Minibinder design against the manganese transport regulator

Target, the manganese transport regulator from the Terrabacteria group: MTKSSEDYLEAIYELAGSENKPVRSVDIADKLGVSRPSVNNALNILKKEQMVVQEPYGAISLTCQGQLYGQSIYGRHMTLFNFLHLVLGVDPETAEEEACEIEHTVSEDTIRRWREFTDKQLAG

Starting binder, 83 residues: SRRYVVKHFANFYRMEAKNFVDKAREADSRSDKEEQRRKLRKRKRFFEKVAKNEKVDKDIREASKELVKDLEEFEKEIEELLR

Modelled complex:
Amino acid sequence: MTKSSEDYLEAIYELAGSENKPVRSVDIADKLGVSRPSVNNALNILKKEQMVVQEPYGAISLTCQGQLYGQSIYGRHMTLFNFLHLVLGVDPETAEEEACEIEHTVSEDTIRRWREFTDKQLAG
Amino acid sequence: SRRYVVKHFANFYRMEAKNFVDKAREADSRSDKEEQRRKLRKRKRFFEKVAKNEKVDKDIREASKELVKDLEEFEKEIEELLR
Repeated sequence: MTKSSEDYLEAIYELAGSENKPVRSVDIADKLGVSRPSVNNALNILKKEQMVVQEPYGAISLTCQGQLYGQSIYGRHMTLFNFLHLVLGVDPETAEEEACEIEHTVSEDTIRRWREFTDKQLAG
Repeated sequence: SRRYVVKHFANFYRMEAKNFVDKAREADSRSDKEEQRRKLRKRKRFFEKVAKNEKVDKDIREASKELVKDLEEFEKEIEELLR
């Protein structure tokens, strides 16, 4: 998957929440600040990659694979956001933007070590 | 905003804990179910510590207290699977 497709999958995962609720395309567009056609194009890619399915009434649901990959992407984002904002004190909007930029450039091993450090700092 | 940050902190960790329960439900062996329980209990202890860490923002400490309650409920679900 591309960086752009991963960002859409992450947004869908966040919107689905702990109850894994179906997600509306309008909510994806609002969350990412993009057009409806852009969302539709991204959804076609994610459907082709077997990450999502479209429910009756047009809502979007994550497949089992989509949930696993979405969880991984969101976990990387949250690790970096927590470090930047909660540990270093970077303002939330900047921390969000920089977390998004960094999360695609570091290895899984680096993120795992970063998570361990960040969790230790928060636990005190 | 602060409300956004706290909401997404809680949402992410609740989803993580739900995944421990789902993996326990799907697991074939008692040992694998017990492993998910250990992971959940470790995460519960983590939030108990975060909730008491005065260096952590007050709203995140409060969110951590609520997460402990959520994880207690998820722990009960795994305990039922182990009976």

The binder's first helix lies across a largely helical site that includes target Y13, Q71, Y74, M78, F81 and L86. Its second helix and the following loop meet target D119 to A123, near the end of the chain. All structures and outcomes here are computed predictions, and real binding may differ. Each round mutates the best binder so far, called the reference.

Round 1 changes Y to A at position 4 and E to Y at position 16, both in the first helix. Binder Y4 grazes target E96, and E16 forms a salt bridge with target R115. The variant comes out far behind in the prediction, with no reliable placement on the target. Losing either the ring or the charge pair could be responsible.

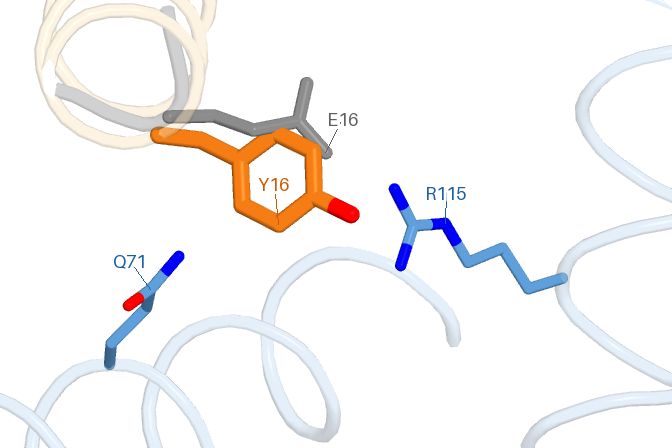
E to Y at position 16, overlaid on the earlier pose near target Q71 and R115, with the old side chain gray, the new one orange and target residues blue. The close-ups each come from a single predicted structure, whose polar contacts are dashed; the text goes by what most predictions agree on, which may be fewer bonds.

Round 2 changes H to Q at position 8, where the histidine makes a backbone hydrogen bond with target Y74. The mutation is predicted to improve binding and enters the reference. Q8 gives up that bond and rests against target M78, so a slim, flexible side chain may fit here more easily than the ring.

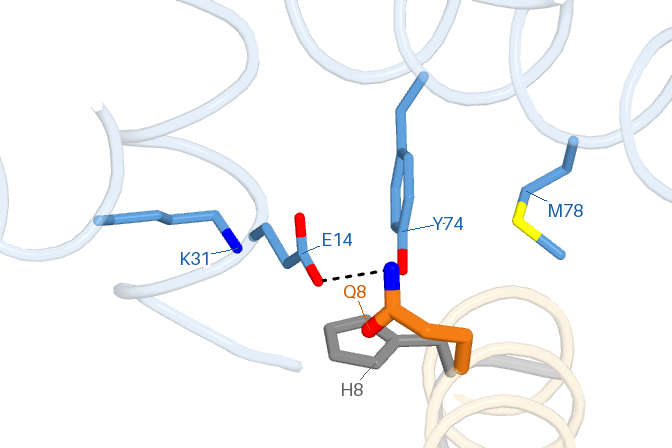
H to Q at position 8, with target E14, Y74 and M78.

Round 3 changes Y to W at position 4 and F to Y at position 12. Binder Y4 has no consistent partner, while F12 lies against target Y74, G75 and M78. The pair scores above the reference, and both mutations are kept. W4 covers target F81, P92, E93 and E96 and hydrogen bonds to E93, and binder R2 gains a salt bridge to that same glutamate. Y12 keeps the old contacts. The larger indole is the likelier source of the gain, though it is not tested alone.

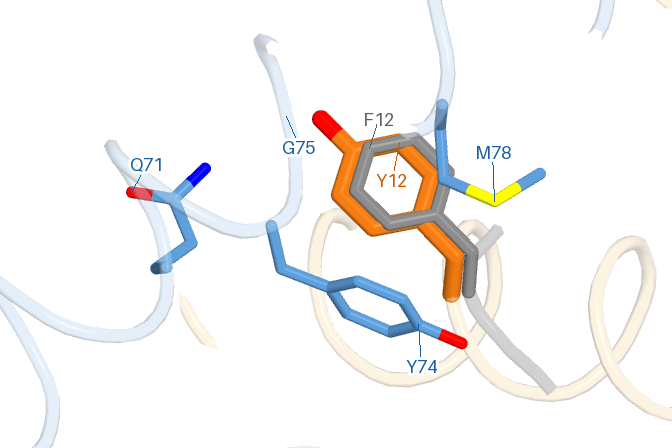
F to Y at position 12, with target Q71, Y74, G75 and M78.

Round 4 changes M to Q at position 15, where the methionine sits against target Y13, G17 and S18. Predicted affinity falls sharply. The binder shifts, Q15 meets target Q71 instead, and binder W4 leaves target F81 and P92. In this setting, the nonpolar methionine seems to help hold the helix in place.

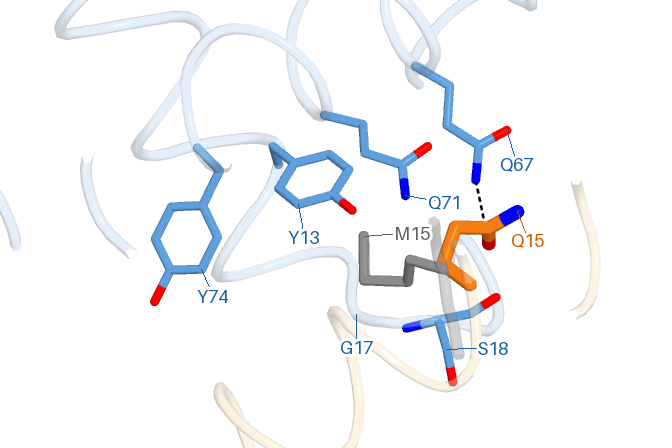
M to Q at position 15, with target Y13, G17, S18 and Q71.

Round 5 changes W to Q at position 4 and, in the second helix, F to I at position 46. The tryptophan covers the patch around target F81 and P92, and the phenylalanine touches target D119, L122 and A123. The calculation strongly disfavors the pair. Q4 finds no lasting partner, I46 misses target D119, and the binder moves. Removing a large ring from each end of the interface probably costs too much packing.

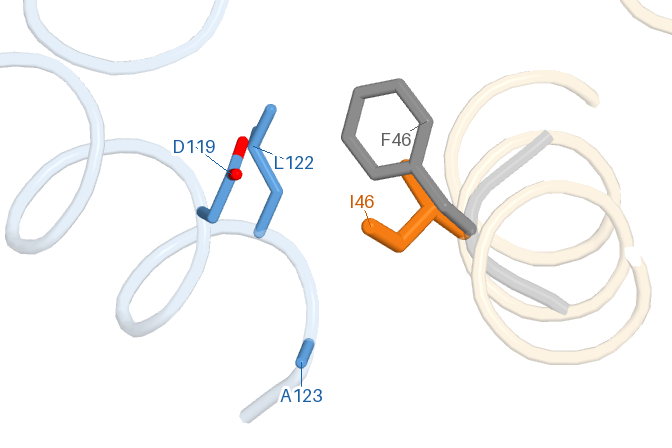
F to I at position 46, with the old binder overlaid on the new pose beside target D119, L122 and A123.

Round 6 changes Q to Y at position 8 and K to L at position 23, near the end of the first helix. Binder Q8 touches target M78, and K23 only brushes target L68. The variant scores far below the reference. Yet Y8 reaches target Y74, H77, M78 and F81, hydrogen bonding to H77, and L23 settles against target L68. Binder R2 loses its salt bridge, but the contacts otherwise leave the drop unexplained.

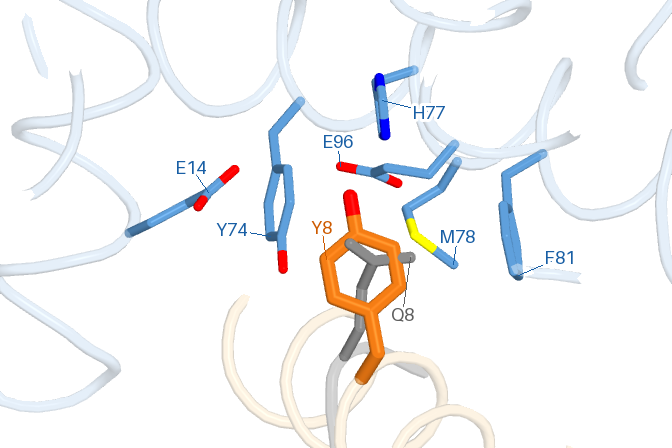
Q to Y at position 8, with target Y74, H77, M78 and F81.

Round 7 changes Q to E at position 8 and N to D at position 53. Binder Q8 rests on target M78, while N53, in the loop, hydrogen bonds to the backbone of target Q121 and L122 and touches A123. The pair is predicted to impair binding severely, and no dependable pose emerges. E8 might be repelled by target E14 and E96, and D53 lacks the amide that can donate hydrogen bonds.

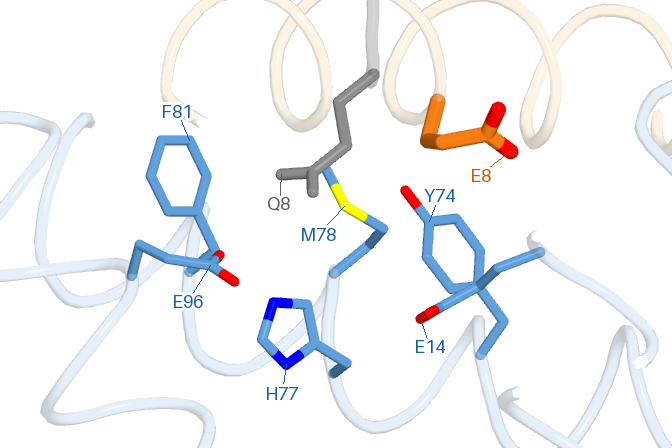
Q to E at position 8, with target E14, M78 and E96.

Round 8 changes Q to K at position 8 and Y to F at position 12. Both old residues touch target M78, and the tyrosine also meets target Y74 and G75. The prediction is about level, so the reference stays. K8 adds salt bridges to target E14 and E96, and F12 packs as the tyrosine does. Unless the two effects cancel, neither the added charge nor the hydroxyl matters much here.

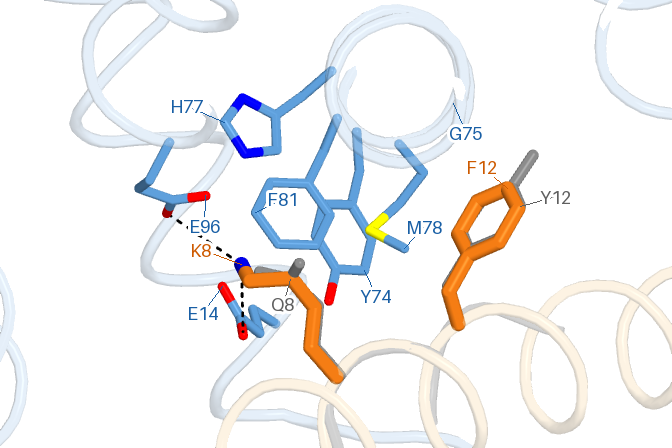
Q to K at position 8 and Y to F at position 12, with target E14, Y74, M78 and E96.

Round 9 changes F to I at position 9, whose ring leans on target L86. Predicted affinity drops steeply, and the binder has no convincing position on the target. Isoleucine is also hydrophobic, so the ring's reach or flat shape is probably what counts.

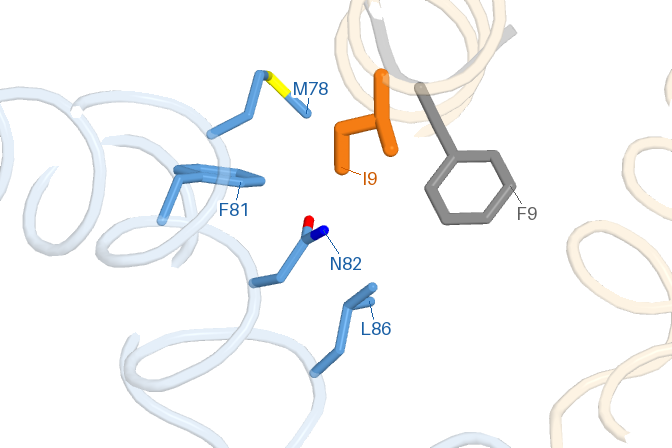
F to I at position 9, overlaid on the earlier pose near target M78, F81, N82 and L86.

Round 10 changes M to Q at position 15 and N to L at position 19. Binder M15 lies against target Y13, G17 and S18, and N19 hydrogen bonds to target Y13 and touches Q71. The pair comes out ahead in the prediction and becomes the reference. Q15 keeps the methionine's contacts and adds hydrogen bonds to the backbone of target Y13 and G17. L19 rests on target Q71, which now also hydrogen bonds to binder Y12. Since Q15 alone fares badly in round 4, leucine makes the difference, perhaps by steadying the helix so that the glutamine can reach its partners. L19 is not tested alone.

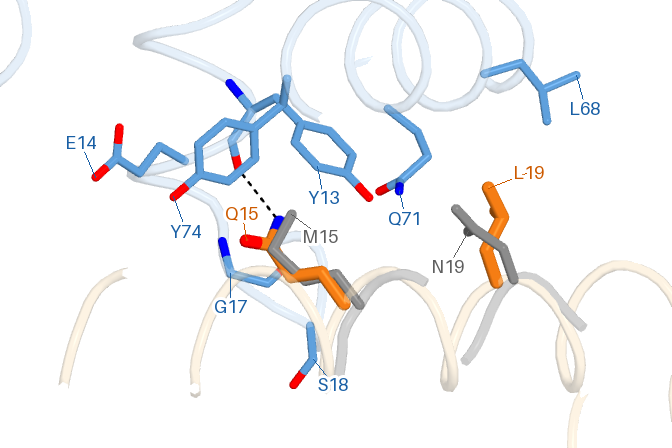
M to Q at position 15 and N to L at position 19, with target Y13, G17, S18 and Q71.

Round 11 changes F to R at position 20 and V to L at position 56. Binder F20, in the first helix, has no regular target contact, and V56, in the loop, touches target L122. The variant falls far behind in the prediction, without a trustworthy pose. Leucine may crowd the loop, or arginine may disturb the binder's own packing.

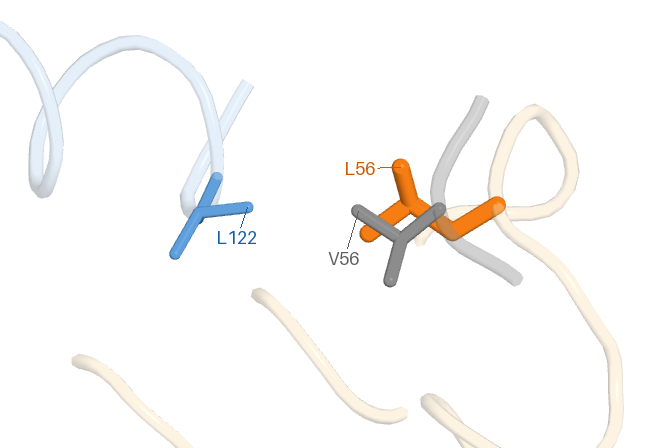
V to L at position 56, overlaid on the earlier pose near target L122.

Round 12 changes only Q to K at position 8, beside target M78. Predicted affinity is essentially unchanged, and Q8 stays. K8 again pairs with target E14 and E96 and also touches M78 and F81, while binder W4 loses target E96. Salt bridges exposed to water often gain little, which may apply here.

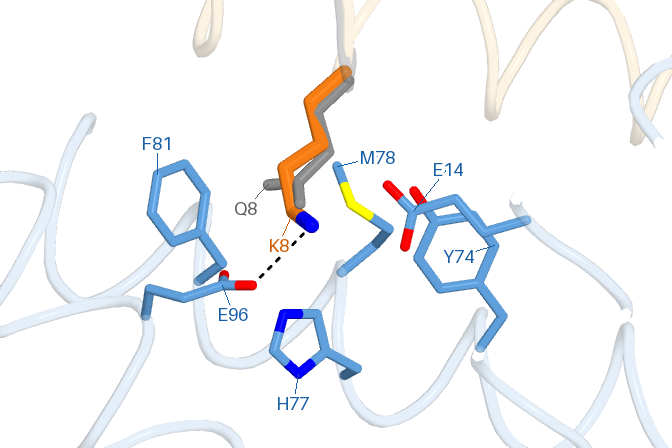
Q to K at position 8, with target E14, M78, F81 and E96.

Round 13 changes K to A at position 7 and K to E at position 42, in the first and second helices. Neither lysine has a steady target partner. The variant scores about even with the reference and is not adopted. The replacements also stay clear of the target, which probably explains the tolerance.

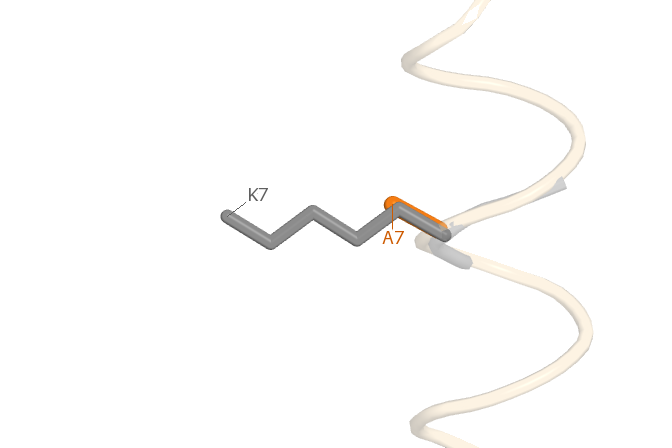
K to A at position 7, with no target residue close enough to draw.

Round 14 changes Q to L at position 15 and K to R at position 18. The glutamine bonds to the backbone of target Y13 and G17, and the lysine touches target S18. The pair is disfavored by the calculation. R18 keeps its contact and L15 even adds target Y74, but leucine cannot make the backbone hydrogen bonds, a plausible reason for the decline.

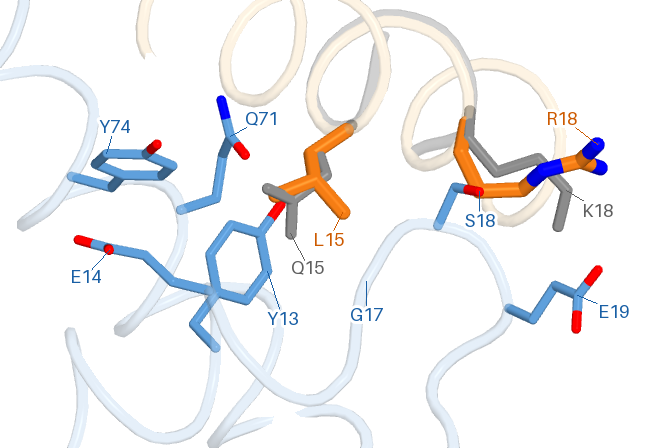
Q to L at position 15 and K to R at position 18, with target Y13, G17, S18 and Y74.

Round 15 changes only N to D at position 53, the loop residue bonded to the backbone of target Q121 and L122. The variant scores far below the reference and yields no credible pose. Aspartate is nearly the same size, but it likely presents a negative charge to backbone oxygens that need a donor. This mutation could by itself account for round 7, leaving the effect of E8 unknown.

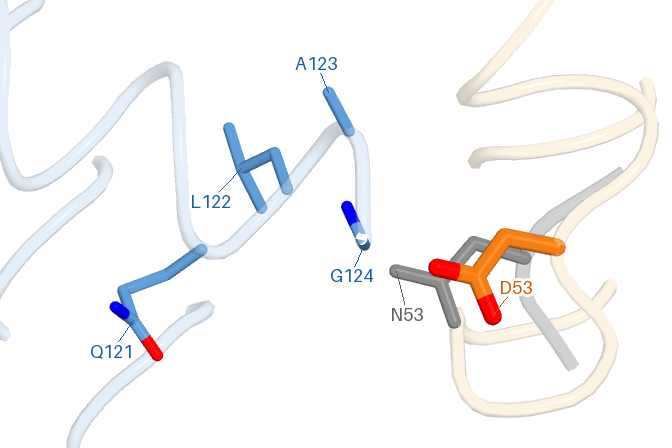
N to D at position 53, overlaid on the earlier pose near target Q121, L122 and A123.

Round 16 changes R to F at position 2 and L to I at position 19. Binder R2 has no stable contact in the current reference, and L19 rests on target Q71. Predicted affinity falls a long way, and the binder's placement becomes uncertain. Isoleucine branches closer to the backbone and may suit the helix less well, but the phenylalanine could also be responsible.

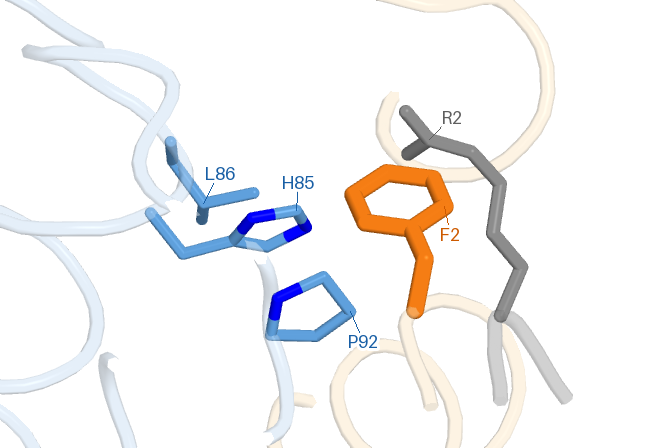
R to F at position 2, overlaid on the earlier pose near target H85, L86 and P92.

Round 17 changes V to Y at position 5 and, in the third helix, I to T at position 60. The valine touches target F81 and H85, and the isoleucine touches target L86. The variant comes out behind in the prediction. Y5 adds target P92, but T60 hardly reaches L86, and binder N53 loses target A123. Thinner nonpolar cover on L86 may outweigh anything the new ring offers.

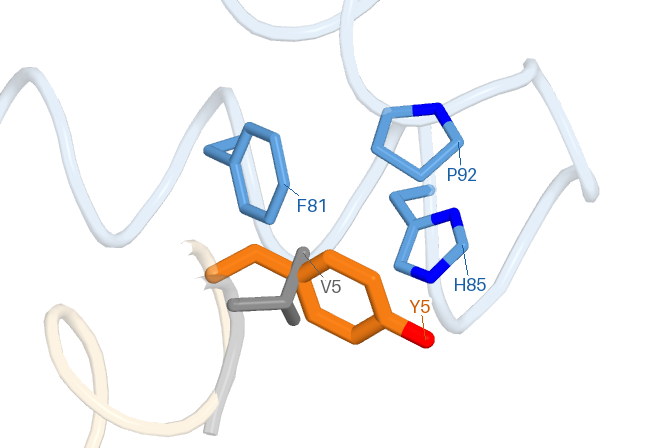
V to Y at position 5, with target F81, H85 and P92.

Round 18 changes Y to R at position 13 and R to K at position 14. Binder Y13 hydrogen bonds to target N82, and binder R14 to target S18. The pair is predicted to impair binding greatly. R13 gains a salt bridge to target D119 but sits near the like charge of target R115, and K14 touches S18 without bonding. Binder F9 also loses target L86. Both the repulsion and the lost bonds may contribute.

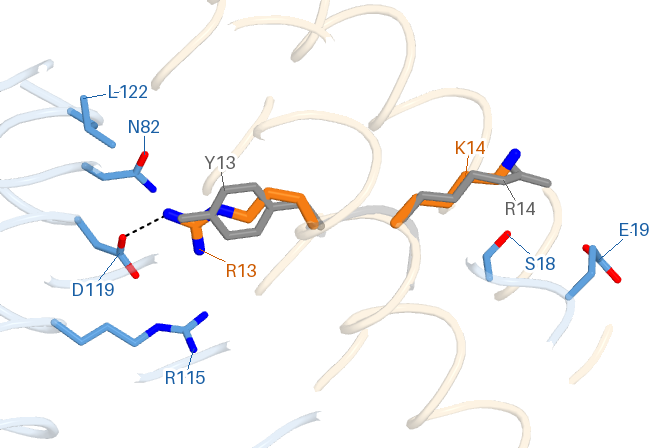
Y to R at position 13 and R to K at position 14, with target S18, N82, R115 and D119.

Round 19 changes Q to R at position 15 and K to L at position 39. Binder Q15 bonds to the backbone of target Y13 and G17, while K39, in the second helix, has no steady partner. The variant scores below the reference. R15 keeps both bonds and L39 stays off the target, but the binder shifts and W4 loses target F81, P92 and E96. The longer arginine may keep its bonds only by displacing the helix.

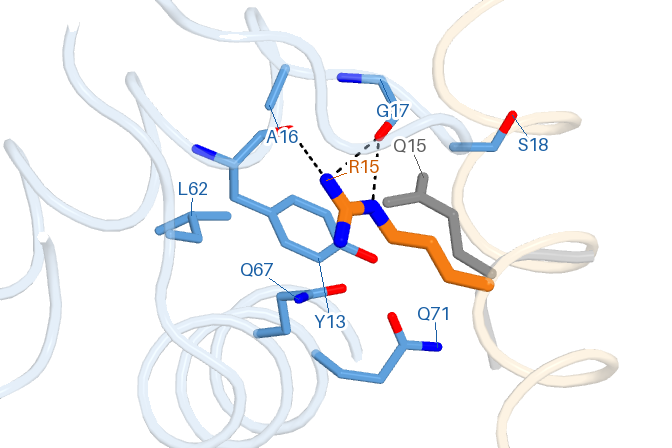
Q to R at position 15, with target Y13, G17, S18 and Q71.

The best design overall comes from round 10 and carries W4, Q8, Y12, Q15 and L19. It scores far above the starting binder, and its interface is predicted with confidence.

Final binder: SRRWVVKQFANYYRQEAKLFVDKAREADSRSDKEEQRRKLRKRKRFFEKVAKNEKVDKDIREASKELVKDLEEFEKEIEELLR

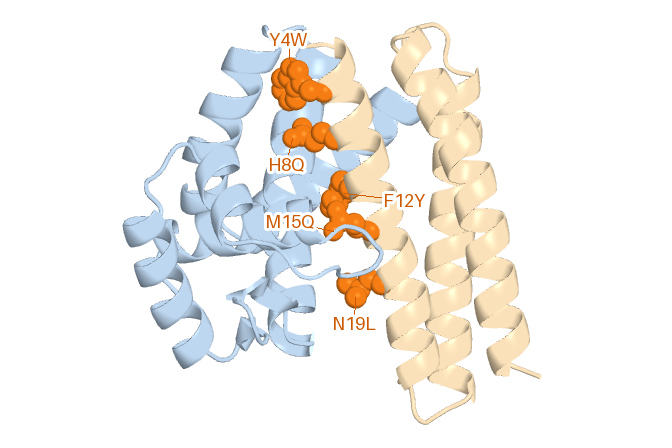
The final complex, with the target pale blue, the binder pale orange and side chains that differ from the start as orange spheres.

The predictions favor aromatic rings along the binder's first helix: W4 over target F81 and P92, F9 on target L86, and Y or F at position 12 against target Y74, G75 and M78. Position 8, beside target M78, does best with a flexible Q or K. Binder Q15 is favored for bonding to the backbone of target Y13 and G17, but only alongside L19 on target Q71. At the other end, binder N53 supplies a neutral amide to the backbone of target Q121 and L122.

Evidence from paired mutations, which is less certain, supports keeping binder Y13 and R14 for hydrogen bonds to target N82 and S18, F46 and V56 around target L122, and I60 on target L86. The clearest things to avoid in the predictions are aspartate at position 53, isoleucine at position 9, and Q15 without its leucine partner. Extra contacts or salt bridges alone are no assurance of better predicted binding.